The nanobody covered a largely helical surface of a DinB-like domain-containing protein from a Chloroflexota bacterium. One helix presented a pair of arginines among smaller side chains, and neighbouring helices added tryptophans, leucines and other nonpolar residues. All structures and binding outcomes described here were computed, and none was measured.

Target sequence: MRDTELMAKWLEDIGAGLRRRVGVLDLGALEWRADDRGNNVRETVWHMARWIDVLERLLGGADAASERWIADGWAARTGYDPRGIGDDGLGALSGYTFDEVLRIPQLSADELLGYLDSVIAPLVRRLRAPADDETAAKMVRRATGILQGCFGHIGEIDALLAIRERSEQRVST

Starting nanobody: QVQLQESGGGLVQAGGSLRLSCAASGSILSNISAGWYRQAPGKQREFVAISAGFFLLYAGSVKGRFTISRDNAKNTVYLQMNSLEPEDTAVYYCNVERFFIDYWGQGTQVTVSA

Residues are numbered sequentially along each chain, without an antibody numbering scheme. At the start, the binder's CDR2 lay against the target's N-terminal helix and the stretch from Ala137 to Thr144, while CDR3 reached the target's Arg141, Arg142 and a nonpolar patch around Trp51. Each step made substitutions in the working design, the best binder so far, and was compared with it.

Step 1 combined A52S and F54V in CDR2 with D102N in CDR3. Binder Ala52 had rested on target Thr144, Phe54 had no steady contact, and Asp102 had formed salt bridges with target Arg141 and Arg142. Predicted binding was weaker, and the starting design was retained. The variant could not be placed reliably on the target. Loss of the negative charge was a plausible cause, although the three substitutions were not separated.

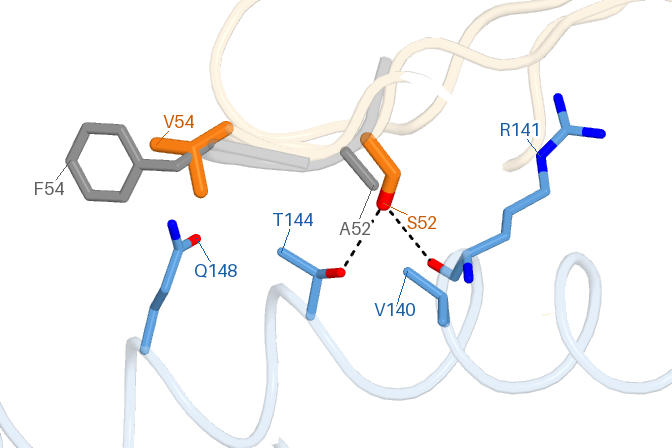
A52S and F54V near target Val140, Arg141, Thr144 and Gln148, with old side chains in gray, new ones in orange and target residues in blue. Only one of the repeated predictions is pictured each time, with dashes for its possible hydrogen bonds; a bond that most other predictions lack is treated as absent in the text.

Step 2 introduced S33A in CDR1 and G53L and F55I in CDR2. Binder Ser33 had hydrogen-bonded to the backbone of target Arg141, Gly53 had grazed Thr144 and Gln148, and Phe55 had lain against Asp3, Leu6, Met7, Trp10 and Val140. The trio gave stronger predicted binding and became the working design. Ala33 still touched Arg141, without the hydrogen bond, and Ile55 kept Asp3, Met7 and Val140. Leu53 reached Trp10, Thr144 and Gln148, and binder Phe54 also met Trp10. Filling the space beside a glycine with a nonpolar side chain may have helped, but the gain belonged to the set.

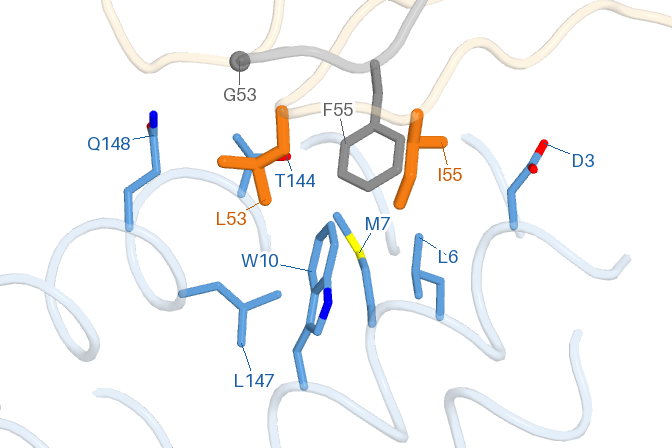
F55I and G53L with target Asp3, Leu6, Met7, Trp10, Thr144, Leu147 and Gln148.

Step 3 made the single substitution I55L, where the binder's isoleucine had touched target Asp3, Met7 and Val140. Predicted binding weakened, so Ile55 stayed. Leucine kept Asp3 and Met7 but lost Val140. Binder Ile50 also left Val140, while Leu57 moved onto it. Because leucine and isoleucine are isomers, the position of the branch probably mattered to how CDR2 fitted.

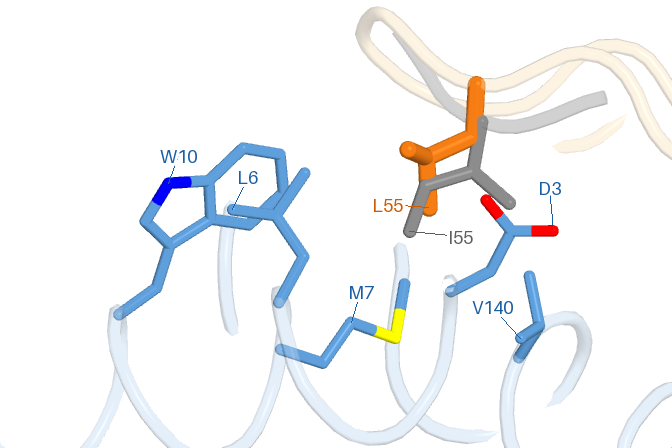
I55L with target Asp3, Leu6, Met7, Trp10 and Val140.

Step 4 tested D102N alone, at the binder aspartate that paired with target Arg141 and Arg142. Predicted binding was far weaker, and the substitution was discarded. No dependable binding arrangement emerged. Asparagine has nearly the shape of aspartate but no charge, which suggested that the arginines needed an acidic partner here.

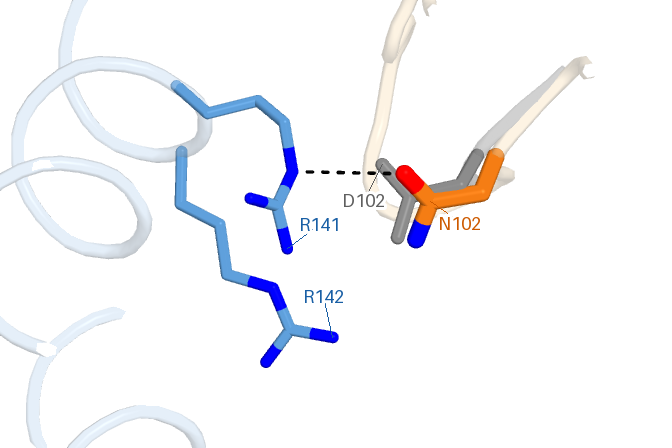
D102N beside target Arg141 and Arg142.

Step 5 made N95Q, E97D and F100D in CDR3. Binder Asn95 had brushed target Arg141, Glu97 had lain against both arginines, and Phe100 had contacted the target's Trp51, Val54, Leu55, Leu58, Leu90 and Ile146. The variant was rejected for much weaker predicted binding. Its position on the target was uncertain. Putting a carboxylate in a nonpolar pocket carries a high cost in lost hydration, making F100D a likely contributor, though the other substitutions could have shared the blame.

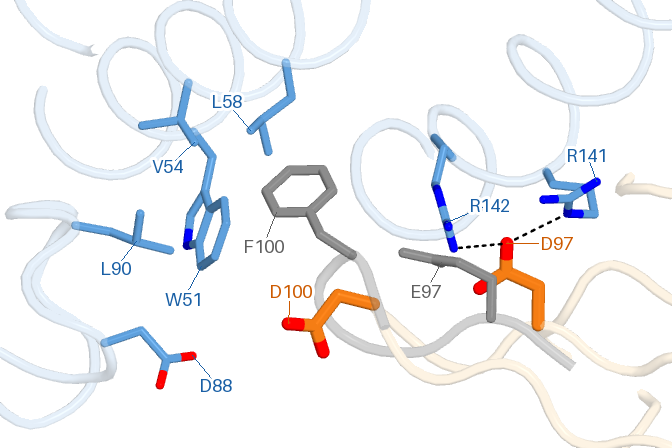
F100D and E97D with target Trp51, Val54, Leu58, Asp88, Leu90, Arg141 and Arg142.

Step 6 was Y58K, at a CDR2 tyrosine that had only marginal contact with target Asp133. Predicted binding became far weaker, and the tyrosine was kept. The model could not settle on a placement, even though lysine might have been expected to suit an aspartate. The contacts did not explain this result; the ring may have supported the nanobody's own structure.

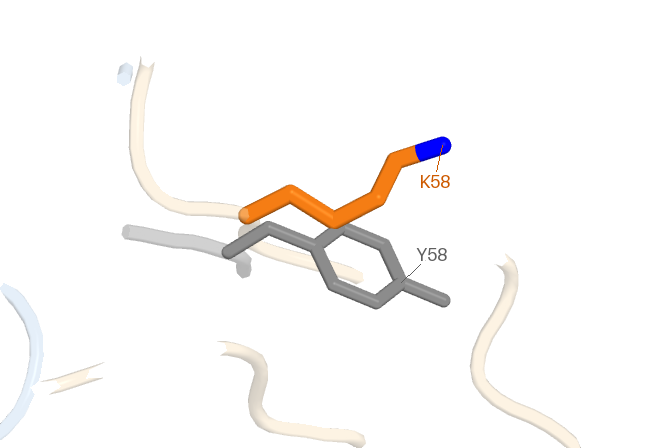
Y58K, with no target residue close enough to be drawn.

Step 7 brought together I32T in CDR1, L56V in CDR2 and N95W in CDR3. All three binder residues had made light contacts: Ile32 with target Thr144 and Gln148, Leu56 with Asp3, and Asn95 with Arg141. Much weaker predicted binding ruled the set out. No reliable complex was obtained. Tryptophan may have been too bulky beside Arg141, but its effect was not isolated.

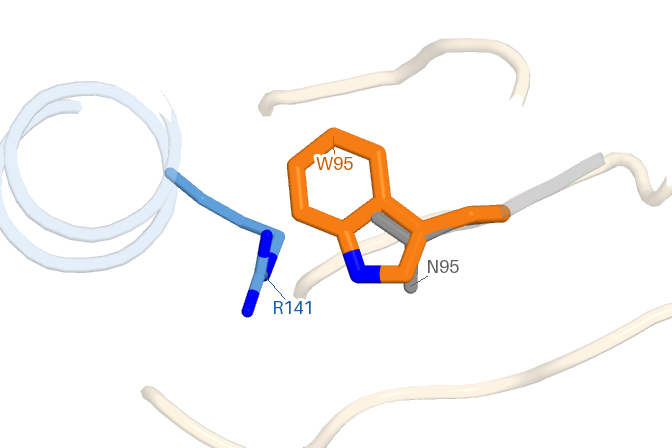
N95W beside target Arg141, with the variant laid onto the earlier design's pose.

Step 8 made I101R in CDR3, where the isoleucine had just reached target Asp88. Predicted binding was stronger, and Arg101 entered the working design. The arginine had no steady target contact in this model, so direct contacts did not account for the gain. A positive charge near Asp88, or the removal of an exposed nonpolar side chain, could have been favorable.

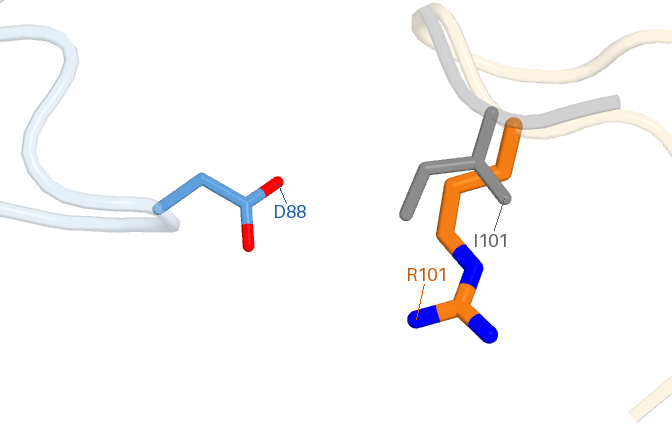
I101R near target Asp88.

Step 9 placed N31D in CDR1, L53E in CDR2 and E97I in CDR3. Binder Asn31 had touched target Gln148, Leu53 had rested on Trp10 and Thr144, and Glu97 had contacted both arginines, forming a salt bridge with Arg142. This combination left predicted binding far weaker and was dropped. The binder's location could no longer be assigned with confidence. The set put a charge against a tryptophan and removed one beside the arginines, and either could have been costly.

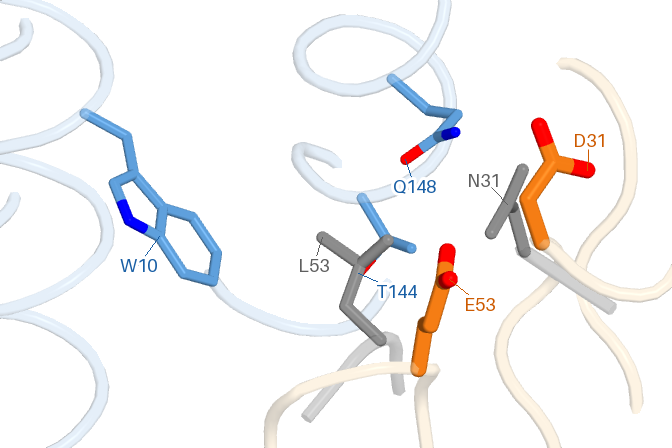
L53E and N31D near target Trp10, Thr144 and Gln148, with the variant laid onto the earlier design's pose.

Step 10 changed CDR2 with I50V, L56W and Y58F. Binder Ile50 had lain against target Val140 and Arg141, while Leu56 and Tyr58 had skimmed Asp3 and Asp133, respectively. The result was weaker predicted binding, and the working design stood. Val50 touched Ala137 and Val140 but no longer Arg141, and Trp56 and Phe58 remained peripheral. Shortening residue 50 may have given up useful packing that the larger ring at 56 did not replace.

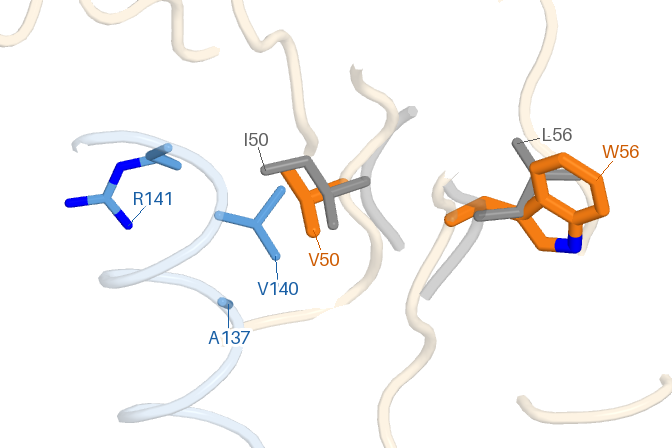
I50V and L56W with target Ala137, Val140 and Arg141.

Step 11 combined A33P in CDR1 with L53F and L56F in CDR2. Binder Ala33 had sat against target Arg141, Leu53 against Trp10 and Thr144, and Leu56 lightly against Asp3. Predicted binding weakened sharply, and none was kept. The modelled complex was too uncertain to interpret. Proline might have distorted the backbone, or phenylalanine might have crowded the space that Leu53 filled.

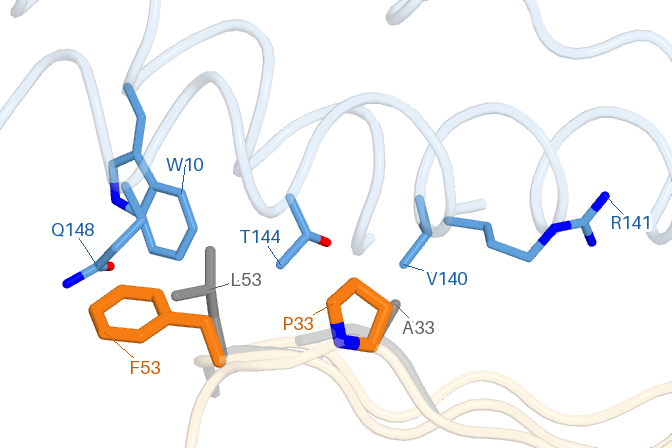
L53F and A33P near target Trp10, Val140, Arg141, Thr144 and Gln148, with the variant laid onto the earlier design's pose.

Step 12 made I28S and N31G in CDR1 and N95V in CDR3. Binder Ile28 had no steady contact, Asn31 had touched target Gln148, and Asn95 had only grazed Arg141. Predicted binding strengthened, and all three were carried forward. Ser28 stayed clear of the target, Gly31 lightly met Thr144 and Gln148, and Val95 settled against Arg141, although Glu97 lost its salt bridge with Arg142. A compact nonpolar residue may have suited the flank of the arginine better than the larger glutamine or tryptophan tried earlier, but the CDR1 substitutions could equally have contributed.

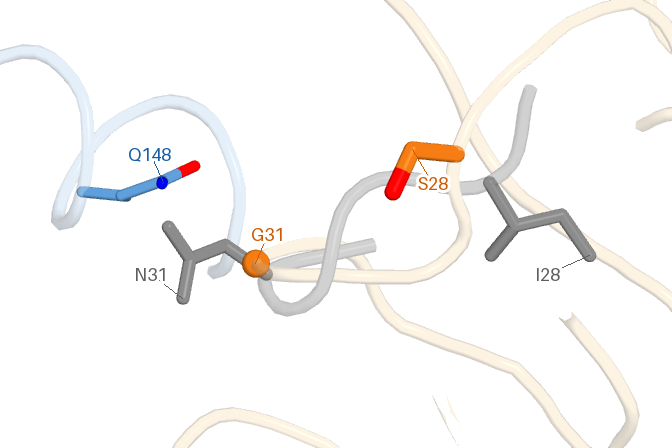
N31G and I28S with target Gln148.

Step 13 tested E97Q alone, at a binder glutamate that now lay against target Arg141 and Arg142 without a salt bridge. Predicted binding was far weaker, so Glu97 remained. Glutamine kept both contacts and added a hydrogen bond to Arg141, and the backbone of binder Phe100 gained one to Arg142. The likely explanation was electrostatic: an acid can offset nearby positive charges even without a close ion pair, and neutral hydrogen bonds did not make up for it.

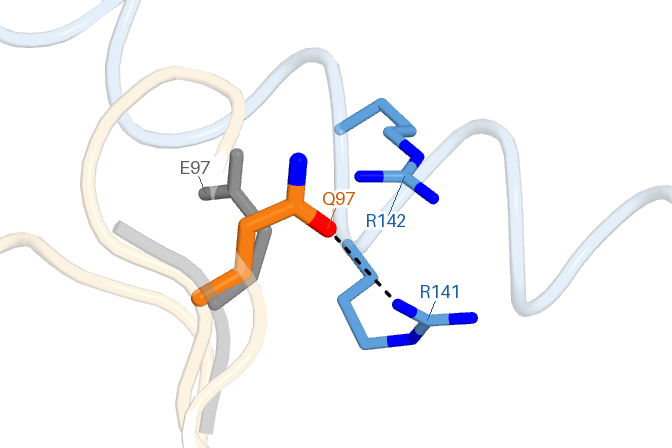
E97Q beside target Arg141 and Arg142.

Step 14 introduced L56M and L57I in CDR2 and D102L in CDR3. Binder Leu56 had brushed target Asp3, Leu57 had rested on Ala136 and Ala137, and Asp102 had bridged both arginines. With weaker predicted binding, this variant was set aside. Met56 stayed peripheral, Ile57 additionally reached Asp3, Asp133 and Val140, and Leu102 merely touched Arg141. New salt bridges joined binder Lys63 to Asp133 and Glu97 to Arg141. These gains may have cushioned the loss of Asp102, which would fit a smaller setback than D102N had caused alone.

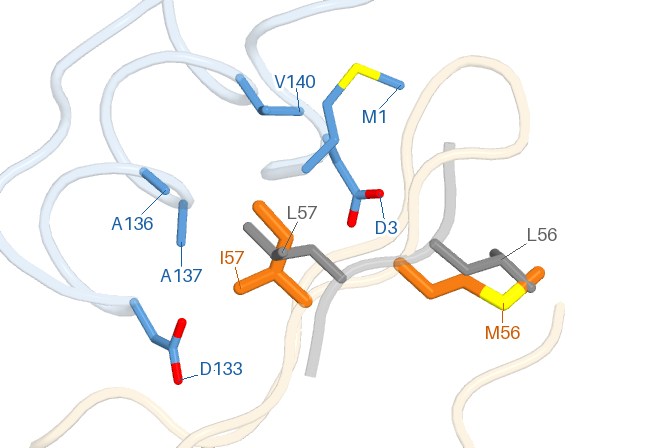
L57I and L56M with target Met1, Asp3, Asp133, Ala136, Ala137 and Val140.

Step 15 joined L57I and Y58K in CDR2 to F100W in CDR3. Binder Leu57 had covered target Ala136 and Ala137, Tyr58 had skimmed Asp133, and Phe100 had occupied the pocket beside Trp51. Predicted binding came out much weaker, and the set was rejected. Ile57 touched Asp3, Ala136 and Val140, Lys58 remained marginal, and Trp100 kept the pocket contacts while adding Arg142. Since Y58K had been damaging alone, the loss could not be assigned to the tryptophan.

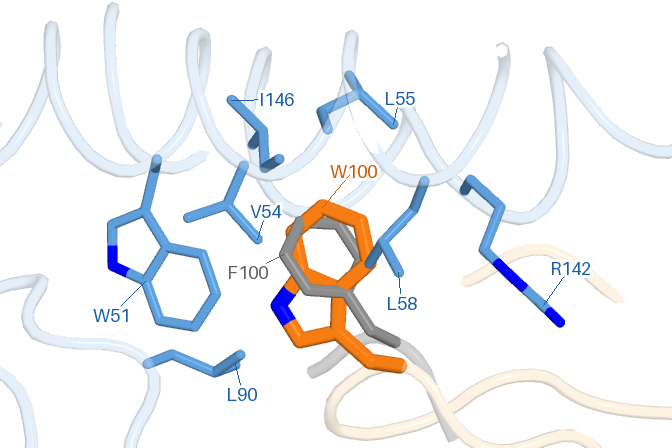
F100W with target Trp51, Val54, Leu55, Leu58, Leu90, Arg142 and Ile146.

Step 16 made I55M in CDR2 and F100L and D102W in CDR3. Binder Ile55 had contacted target Asp3 and Met7, Phe100 the nonpolar pocket, and Asp102 the arginine pair. Far weaker predicted binding left the working design unchanged. No trustworthy placement was found. Removing the acid at 102 had accompanied a loss every time, and leucine may also have underfilled the pocket.

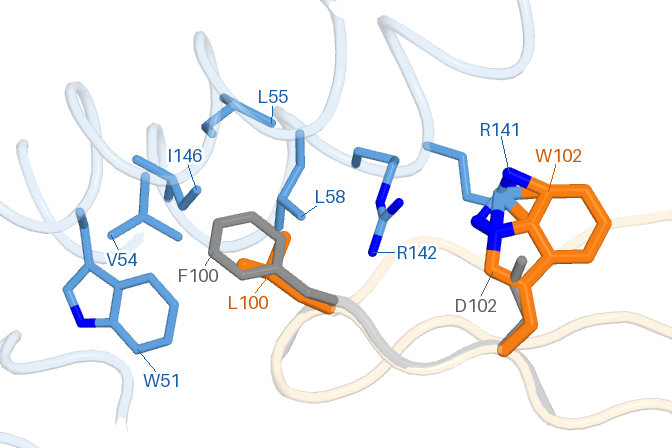
F100L and D102W with target Trp51, Val54, Leu55, Leu58, Arg141, Arg142 and Ile146.

The best design overall was the one from step 12, carrying I28S, N31G, S33A, G53L, F55I, N95V and I101R. Its predicted binding was far stronger than that of the starting nanobody, and its interface was modelled with moderate confidence. In this model, binder Arg101 formed a salt bridge with target Asp88.

Final nanobody: QVQLQESGGGLVQAGGSLRLSCAASGSSLSGIAAGWYRQAPGKQREFVAISALFILLYAGSVKGRFTISRDNAKNTVYLQMNSLEPEDTAVYYCVVERFFRDYWGQGTQVTVSA

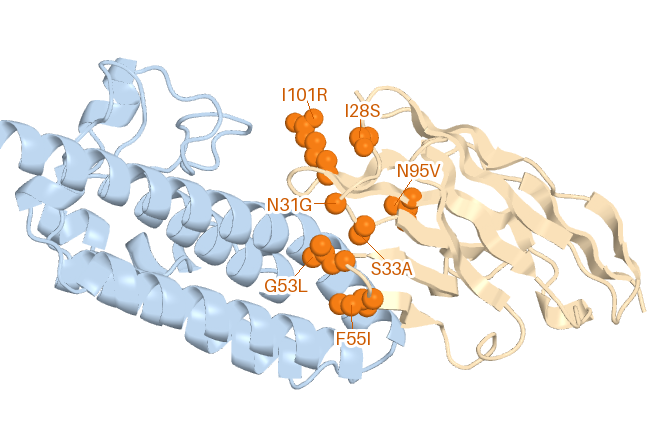
The whole final complex, with the target in pale blue, the binder in pale orange and side chains that differ from the start as orange spheres.

The predictions favored, most clearly, acidic residues at binder positions 97 and 102, facing target Arg141 and Arg142. Around Arg141, the favored design had compact nonpolar side chains at Ala33, Ile50 and Val95, with a hydrogen bond from framework Tyr37. Binder Phe99 lay against target Trp51 and Phe100 filled the adjoining pocket, although the need for phenylalanine was never tested alone. In CDR2, the favored arrangement put Leu53 against target Trp10 and Thr144 and Ile55 against Asp3 and Met7. Arginine was preferred to isoleucine at 101, near target Asp88.

The predictions argued against neutralizing either acid, against leucine at 55 and against lysine at 58. With less certainty, because the substitutions came in groups, they also disfavored charges at 53 or 100, aromatic bulk at 53 or 95, and proline at 33. Extra contacts did not ensure stronger predicted binding when charge complementarity was lost.